# Designing a minibinder against the cytochrome bc1 Rieske subunit

The target was the Rieske iron-sulfur subunit of the cytochrome bc1 complex from Actinomycetes.

Target sequence: MHATRRQALVGTGITLAATAVAGCTTYGDGPAKSDPSDSAGPAPGGGEVIAEVADVPVGSGVIVGDTVVTQPTAGVFKGFSSKCTHKGCTVNEIADGTIHCPCHGSEFNLDGTVAKGPATRPLDAKSVEVEGDSIVLQ

Starting binder: SPNFSAADREDIRRIARMMYRMYQSAKSKRELIRMLEGLIRMVEREYRGKPELMRELIRNIRPYIRAVRAQQ

Predicted starting complex, target first:
């Protein structure tokens, strides 16, 4: 007797369904772009495309010219100068979740902070932004 | 791997784009994990004839699932 009326009414469920409107927000609805680019947004087409999202593994990164692009957590992209803060050598490898400088063995985390000395300061941040499938240097 | 053909590298990139689009479109952490697990099953079916490529694709998807599970 009640199945048809309950389906048609949806009475107690309607109130709870209205609160489920918050559930319409996608999981990745937060900033998919790098944190350093959140304040520097120039006009569209202002930056150089340096990588594609598809080229940056989660928990790793790529080195493109003088820029390091990392994806430390799913959907979060960060950019850094490739210049090591110890003596100015160029980092040359991303392995085992860290960015490696070949000169004196400094390593940096994917957020740019020092993982292993002799460097003592983070890599200089570079603003990056995701536009479509592309990562754009600002 | 450096030994993948150009076509295989394009498949790797295509799967990575699918993962990013799943991240953008999923409505919850649980839904995203279900989508990514489904992607592994699809890869296992479609790349059965290319075991090195299949392993590389799965090697890229699993860290994504782990990263999502670790997020609050």
């Amino acid at each position: 007797m009640h199945a048809t009326r309950r389906q048609a009414l949806v009475g107690t469920g309607i109130t709870l369904a209205a609160t489920a409107v918050a559930g319409c927000t996608t999981y990745g609805d937060g900033p998919a772009k790098s944190d350093p680019s959140d304040s520097a947004g120039p006009a569209p087409g202002g930056g150089e495309v340096i990588a594609e999202v598809a080229d940056v593994p989660v928990g790793s990164g790529v080195i493109v010219g003088d820029t390091v692009v990392t994806q430390p957590t799913a959907g979060v992209f960060k950019g850094f100068s490739s210049k090591c803060t110890h003596k100015g050598c160029t980092v040359n490898e991303i392995a085992d979740g860290t960015i490696h400088c070949p000169c004196h063995g400094s390593e940096f985390n994917l957020d740019g902070t020092v993982a292993k000395g002799p460097a003592t300061r983070p890599l200089d941040a570079k603003s990056v932004e995701v536009e479509g499938d592309s990562i754009v240097l600002q | 791997s450096p030994n993948f053909s150009a076509a295989d590298r394009e498949d790797i990139r295509r799967i990575a784009r699918m993962m990013y689009r799943m991240y953008q479109s999923a409505k919850s952490k649980r839904e995203l994990i279900r989508m990514l697990e489904g992607l592994i099953r699809m890869v296992e079916r479609e790349y059965r004839g290319k075991p090195e490529l299949m392993r590389e694709l799965i090697r890229n998807i699993r860290p994504y699932i782990r990263a999502v599970r670790a997020q609050q």

Every structure and binding outcome here was computed, and none was measured.

## Trial 1

Two mutations went into helix 1 of the binder: arginine 13 to glutamate and tyrosine 23 to arginine. Neither old residue had known partners, since the starting design could not be placed reliably on the target.

Modeling suggested that the binder lost affinity. It still had no dependable pose, so contacts could not explain why. The starting design remained the template, meaning the best design so far and the base for further mutations.

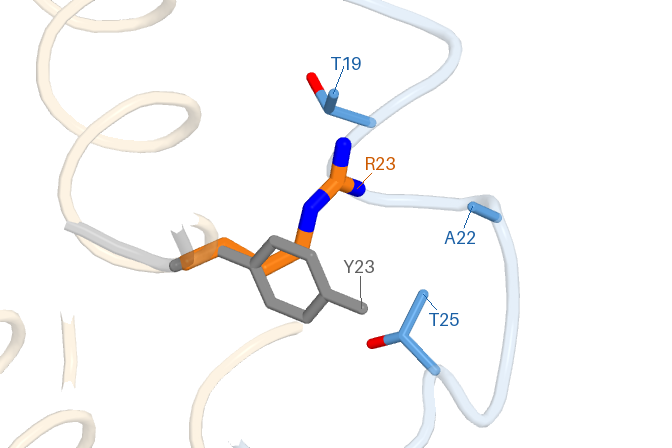
Tyrosine 23 to arginine near target Thr19, Ala22 and Thr25, with the old binder laid onto the new pose (old side chain gray, new one orange, target residues blue). Each close-up shows one of several predicted models, with close polar atoms joined by dashes; a bond that most other predictions lack is treated as absent in the text.

## Trial 2

The mutations were tyrosine 20 to phenylalanine in helix 1 and proline 63 to alanine in helix 3. Again, the old residues had no assignable contacts.

The pair seemed to help predicted binding, and it became the template. The binder now had a credible pose, with Phe20 against the target's Val53, Gly75, Phe77 and Val130, and Ala63 grazing target Val58. An aromatic ring suits that largely nonpolar patch, and removing a proline may have steadied helix 3, but the two effects could not be separated.

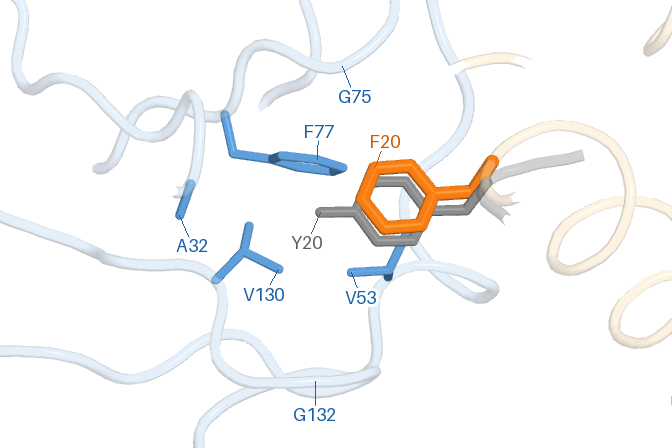
Tyrosine 20 to phenylalanine, with target residues including Val53, Gly75, Phe77 and Val130.

## Trial 3

This trial changed phenylalanine 20 back to tyrosine, leucine 32 to alanine in helix 2, and arginine 69 to glutamate in helix 3. Of the old residues, only Phe20 held a contact, at the nonpolar patch.

By the model's reckoning, the variant was a stronger binder, and all three mutations were carried forward. The pose shifted, and Tyr20 lay against target Val53, Gly75 and Phe77, though not Val130. Ala32 and Glu69 found no lasting partners, so the contacts left the gain unexplained. The patch evidently accepted either ring, hinting that losing the proline had mattered in trial 2.

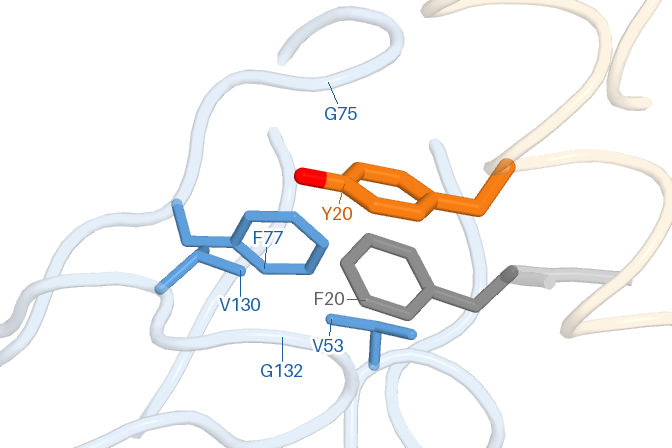
Phenylalanine 20 to tyrosine, with target residues including Val53, Gly75, Phe77 and Val130.

## Trial 4

The mutations were arginine 21 to valine and tyrosine 64 to aspartate. Binder Arg21 had formed a salt bridge from helix 1 to target Asp133, while Tyr64, in helix 3, rested on target Val58 and Ala74.

Predicted affinity fell sharply, and the template was kept. The variant could no longer be placed with confidence. Valine cannot form a salt bridge, and aspartate puts a short, charged group where a ring covered nonpolar surface, so either could have been responsible.

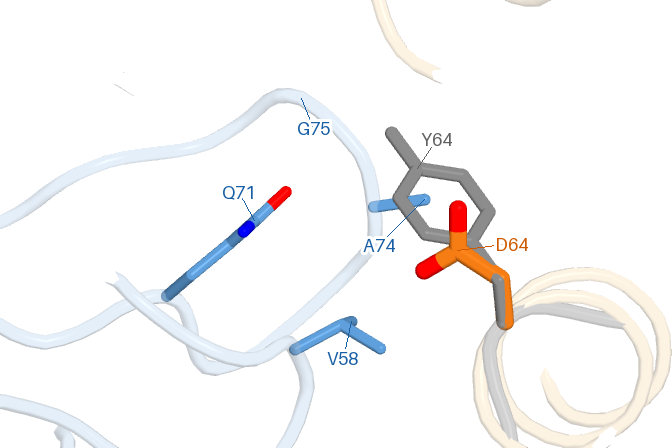
Tyrosine 64 to aspartate, laid onto the earlier pose near target Val58, Gln71, Ala74 and Gly75.

## Trial 5

Here the mutations were arginine 21 to lysine and methionine 35 to tyrosine. Binder Arg21 paired with target Asp133, whereas Met35, in helix 2, had no regular partner.

The combination seemed to hurt modeled binding badly and was dropped. Lys21 still bridged to target Asp133 and Tyr35 made no stable contact, but the binder sat differently. Keeping the charge pair was not enough. Arginine's broader hydrogen-bonding group may have mattered, or the bulky tyrosine may have disturbed the helix bundle.

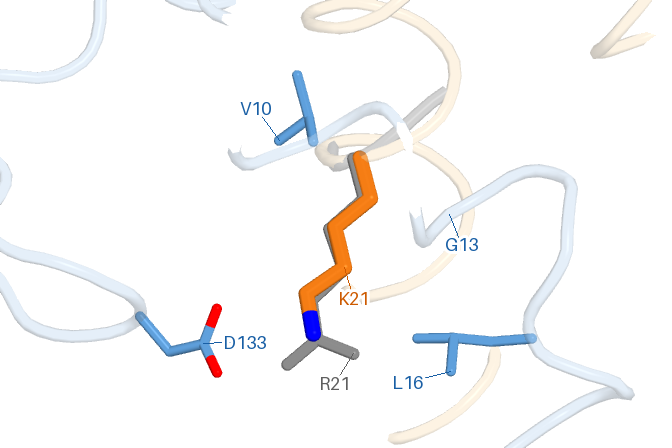
Arginine 21 to lysine near target Val10, Gly13, Leu16 and Asp133, with the old binder laid onto the new pose.

## Trial 6

Helix 1 received arginine 17 to glutamine, methionine 22 to glutamate and tyrosine 23 to aspartate. Binder Arg17 had leaned on target Asp133 and Tyr23 on target Ala74 and Gly75, while Met22 had no consistent contact.

The model rated this a much weaker binder than the template, and it was discarded. No reliable pose emerged. Losing a positive charge and adding two negative ones plausibly disfavored a site containing target Asp133, and a ring was lost as well.

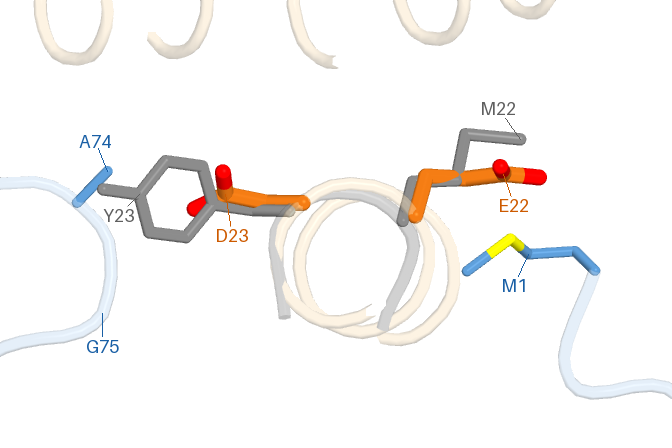
Tyrosine 23 to aspartate and methionine 22 to glutamate, laid onto the earlier pose near target Met1, Ala74 and Gly75.

## Trial 7

The mutations were alanine 63 to asparagine, tyrosine 64 to phenylalanine and glutamine 71 to glutamate. Binder Ala63 had brushed target Val58, and Tyr64 covered target Val58 and Ala74. The binder's Gln71, in its tail, touched target Thr73 and hydrogen-bonded to the backbone of target Ala74.

Modeling suggested a large loss of affinity, so the template stood. The variant's placement became uncertain. Glutamate cannot donate a side-chain hydrogen bond as glutamine can, but the missing tyrosine hydroxyl and the polar asparagine were also suspects.

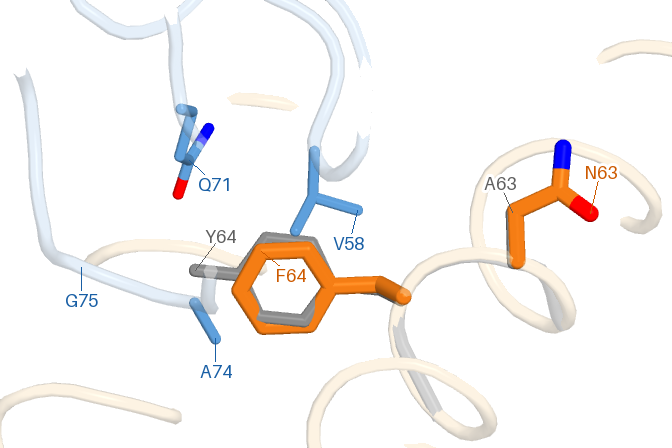
Tyrosine 64 to phenylalanine and alanine 63 to asparagine, laid onto the earlier pose near target Val58, Gln71, Ala74 and Gly75.

## Trial 8

This trial combined alanine 7 to arginine and alanine 16 to glycine in helix 1 with leucine 57 to methionine in helix 3. Only Ala16 had a partner, the target's Ala54.

The set seemed to hurt predicted binding and was not kept. In a different pose, Gly16 only skimmed target Ala54, and the other two residues stayed off the interface. Glycine removes a methyl group and tends to loosen helices, which may account for the decline.

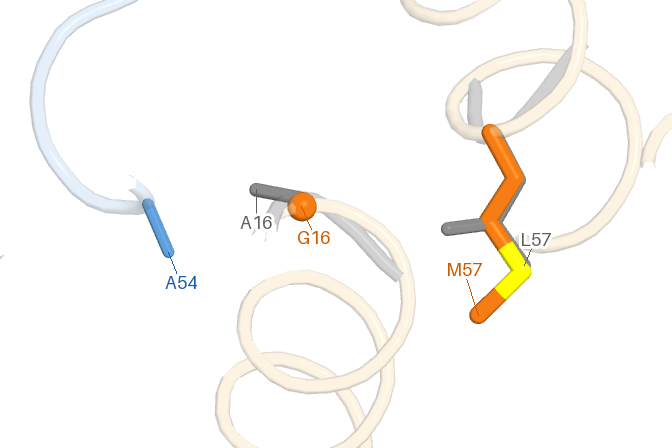
Alanine 16 to glycine and leucine 57 to methionine, with target Ala54 and the old binder laid onto the new pose.

## Trial 9

The mutations were methionine 22 to arginine and valine 68 to serine. Binder Met22 had no lasting contact, and Val68, in helix 3, lightly touched target Ala74.

By the model's reckoning, this was a far weaker binder, and the template was retained. Arg22 found no partner and Ser68 kept the light touch, but the pose moved. Binder Tyr20 reached target Val130, and Tyr64 gained hydrogen bonds to target Gln71 and the Gly75 backbone. Meanwhile, binder Tyr23 left target Gly75 and binder Gln71 lost its bond to target Ala74. Those losses, or poorer packing within the binder, may have outweighed the gains.

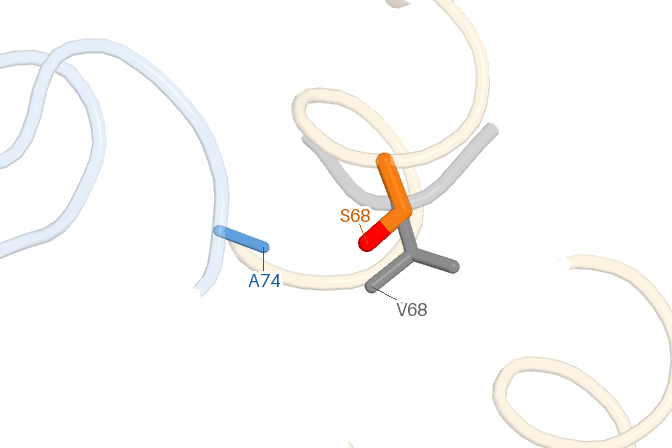
Valine 68 to serine, beside target Ala74.

## Trial 10

Helix 1 took alanine 16 to leucine, methionine 22 to leucine and serine 25 to tyrosine. Binder Ala16 had sat against target Ala54, and the other two had no steady partners.

Computed affinity dropped steeply, and the variant was set aside. It had no trustworthy pose. Leucine may have been too large for the space beside target Ala54. Together with trial 8, this hinted that alanine was about the right size, though neither trial isolated position 16.

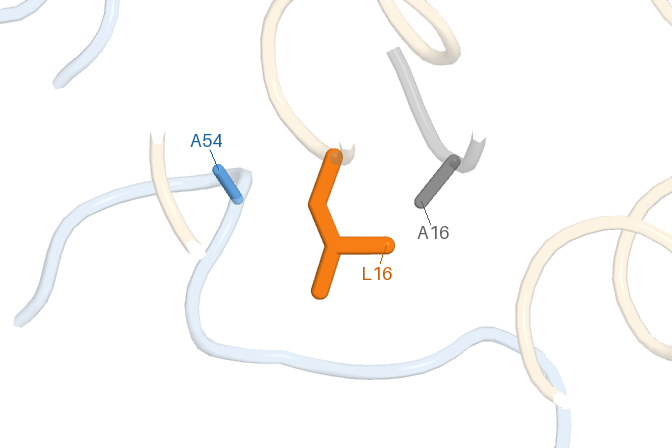
Alanine 16 to leucine, beside target Ala54.

## Trial 11

The mutations were tyrosine 20 to histidine, arginine 21 to lysine and alanine 67 to valine. Binder Tyr20 had covered target Val53, Gly75 and Phe77, Arg21 bridged to target Asp133, and Ala67, in helix 3, met target Val58.

The trio seemed very damaging to predicted binding, leaving the template unchanged. The model could not settle on a pose. Histidine is smaller and more polar than the rings that had suited the patch, and branched valine may have crowded target Val58. Lys21 had also been part of the loss in trial 5.

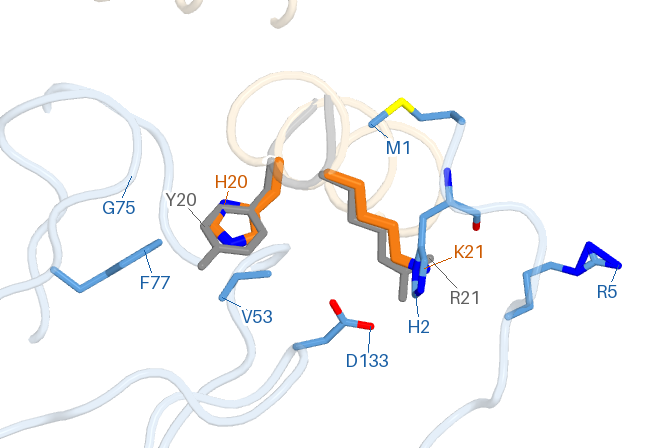
Tyrosine 20 to histidine and arginine 21 to lysine, laid onto the earlier pose near target residues including Val53, Phe77 and Asp133.

## Trial 12

This trial paired methionine 19 to isoleucine in helix 1 with glutamate 52 to histidine in helix 3. Neither old residue consistently touched the target.

The model judged the variant a stronger binder, and it became the template. The new residues also stayed off the interface, but the pose shifted. Binder Tyr23 gained a hydrogen bond to the backbone of target Ala74, and Tyr64 gained bonds to target Gln71 and the Gly75 backbone. Binder Gln71 gave up its contact with target Thr73. The benefit was probably indirect, through better seating of the two tyrosines.

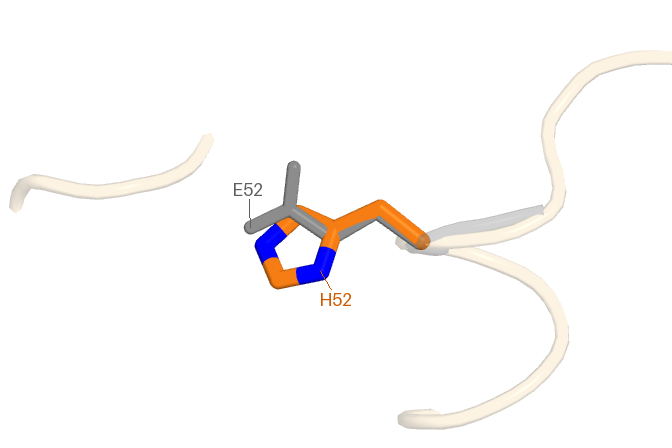
Glutamate 52 to histidine, with the old binder laid onto the new pose and no target residue close enough to draw.

## Trial 13

The mutations were glutamate 10 to alanine in helix 1 and leucine 57 to isoleucine in helix 3, both at positions without regular target contacts.

Modeling suggested that the binder lost affinity, so neither was kept. The pose differed, yet neither new residue engaged the target, and the contacts offered no explanation. As in trial 8, replacing Leu57 might have altered the binder's internal packing.

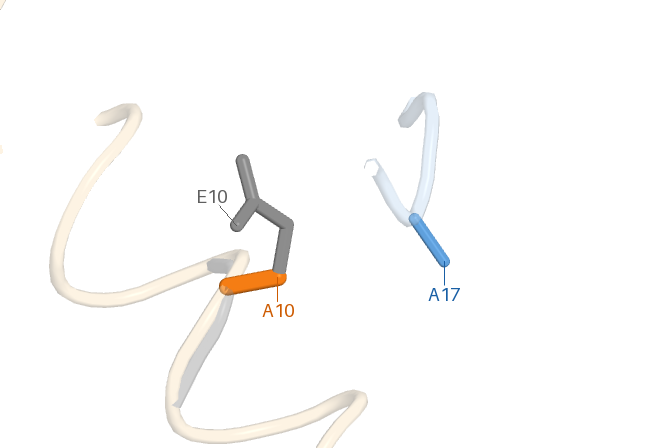
Glutamate 10 to alanine near target Ala17, with the old binder laid onto the new pose.

## Trial 14

Helix 1 received methionine 18 to phenylalanine and glutamine 24 to methionine. Binder Met18 had grazed target Arg5, and Gln24 had grazed target Gly75.

These seemed to hurt modeled binding severely and were dropped. The pose shifted and both light contacts disappeared. The added nonpolar surface found no partner, although such small contact losses hardly explained so large a decline.

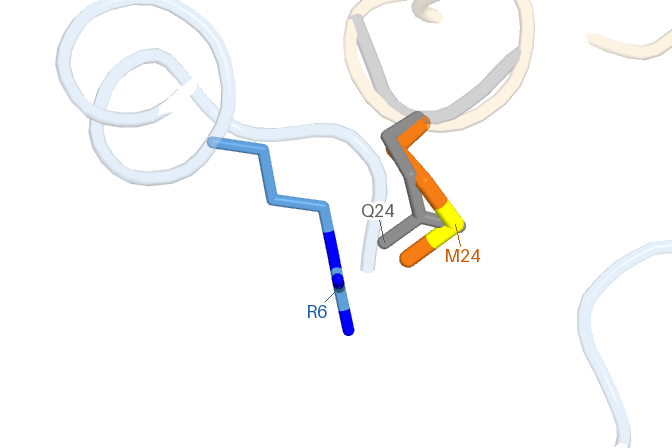
Glutamine 24 to methionine near target Arg6, with the old binder laid onto the new pose.

## Trial 15

The mutations were alanine 67 to glycine and valine 68 to glutamine. Binder Ala67 had rested on target Val58, and Val68 had just reached target Ala74.

By the model's reckoning, the variant was far weaker than the template, which stayed. No convincing pose remained. Glycine may have removed a useful methyl group and frayed helix 3, while glutamine put a polar group beside a nonpolar one on the target.

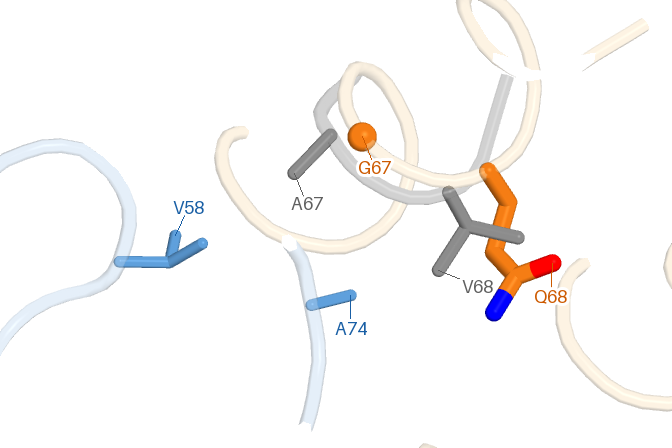
Alanine 67 to glycine and valine 68 to glutamine, laid onto the earlier pose near target Val58 and Ala74.

## Trial 16

This trial made tyrosine 20 to phenylalanine and tyrosine 64 to methionine. Binder Tyr20 now lay against target Val53, Phe77 and Val130. Tyr64 contacted target Val58, Gln71 and Ala74, and hydrogen-bonded to target Gln71 and the Gly75 backbone.

Predicted affinity fell a long way, and the template was kept. In a different pose, Phe20 retained the same partners, while Met64 held only target Val58 and Ala74 and made neither hydrogen bond. Since Phe20 had been tolerated in trial 2, position 64 was the likelier cause.

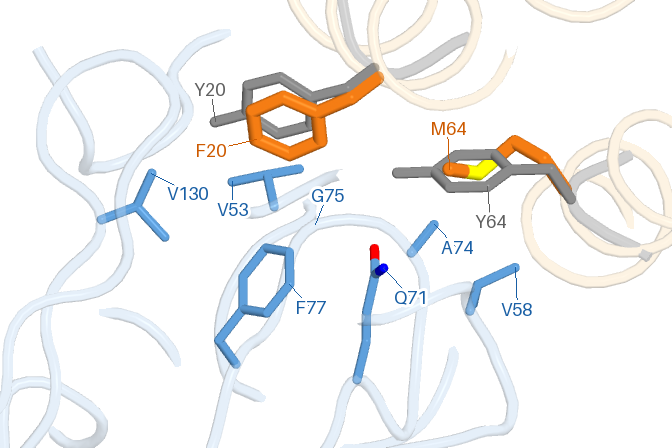
Tyrosine 20 to phenylalanine and tyrosine 64 to methionine near target residues including Val53, Val58, Gln71 and Phe77, with the old binder laid onto the new pose.

## Trial 17

The mutations were alanine 16 to glycine and glutamine 71 to glutamate. Binder Ala16 had touched target Ala54, and binder Gln71 hydrogen-bonded to the backbone of target Ala74.

The pair seemed to hurt predicted binding greatly and was discarded. The binder could not be positioned reliably. Gly16 had accompanied a milder loss in trial 8, whereas both Glu71 variants lost their pose, which cast suspicion on the glutamate without isolating it.

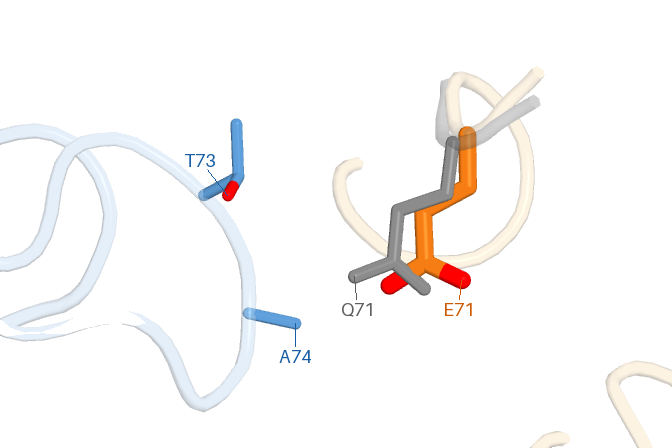
Glutamine 71 to glutamate, laid onto the earlier pose near target Thr73 and Ala74.

## Trial 18

Helix 1 took methionine 22 to arginine and glutamine 24 to asparagine. Binder Met22 had no stable partner, and Gln24 lightly touched target Gly75.

The model rated this a much weaker binder, so the template stood. Neither new residue held a contact, and the pose shifted. Binder Ala63 settled against target Val58 and Ala67 against target Ala74, but Tyr20 lost target Phe77, and Tyr23 lost both its packing and its hydrogen bond with target Ala74. Small alanine contacts were probably poor compensation. Every variant replacing Met22 had fared badly, suggesting a structural role, though it was never changed alone.

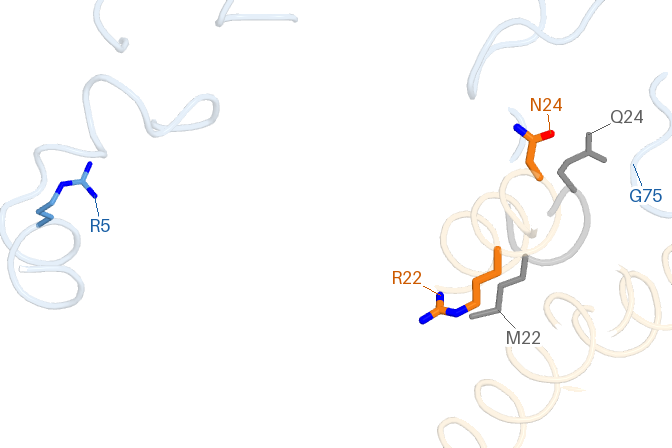
Glutamine 24 to asparagine and methionine 22 to arginine, near target Arg5 and Gly75.

## What this target wants from a binder

The best design came from trial 12, with a confidently modeled interface and far better predicted binding than the start.

Final binder: SPNFSAADREDIRRIARMIYRMYQSAKSKREAIRMLEGLIRMVEREYRGKPHLMRELIRNIRAYIRAVEAQQ

It carried methionine 19 to isoleucine, leucine 32 to alanine, glutamate 52 to histidine, proline 63 to alanine and arginine 69 to glutamate. None of these was a main contact, so they probably acted through the binder's shape and seating.

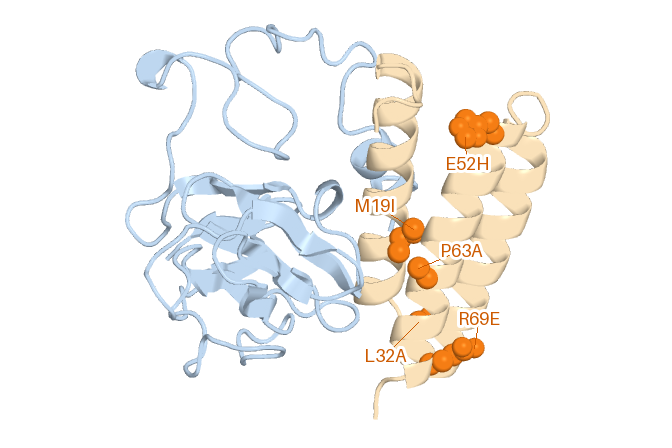
The whole final complex, with the target pale blue, the binder pale orange and side chains that differ from the start as orange spheres.

The predictions favored three aromatic anchors on the binder. Position 20 took tyrosine or phenylalanine against target Val53, Phe77 and Val130. Tyr23 covered target Ala74 and Gly75 and bonded to the Ala74 backbone. Tyr64 combined packing against target Val58 and Ala74 with hydrogen bonds to target Gln71 and the Gly75 backbone.

Around them, the predictions favored arginines at binder positions 17 and 21 beside target Asp133, with Arg21 forming the salt bridge, touching target Ala8 and Leu9, and bonding to the Ala8 backbone. They also favored alanines at binder positions 16 and 67, facing target Ala54 and Val58, and a neutral glutamine at binder position 71 to bond with the target's Ala74 backbone.

They disfavored acidic residues at binder positions 23, 64 and 71, glycine or bulkier side chains at 16 and 67, lysine at 21, proline at 63, and replacing Met22. Because mutations always came in groups, each of these preferences was an inference.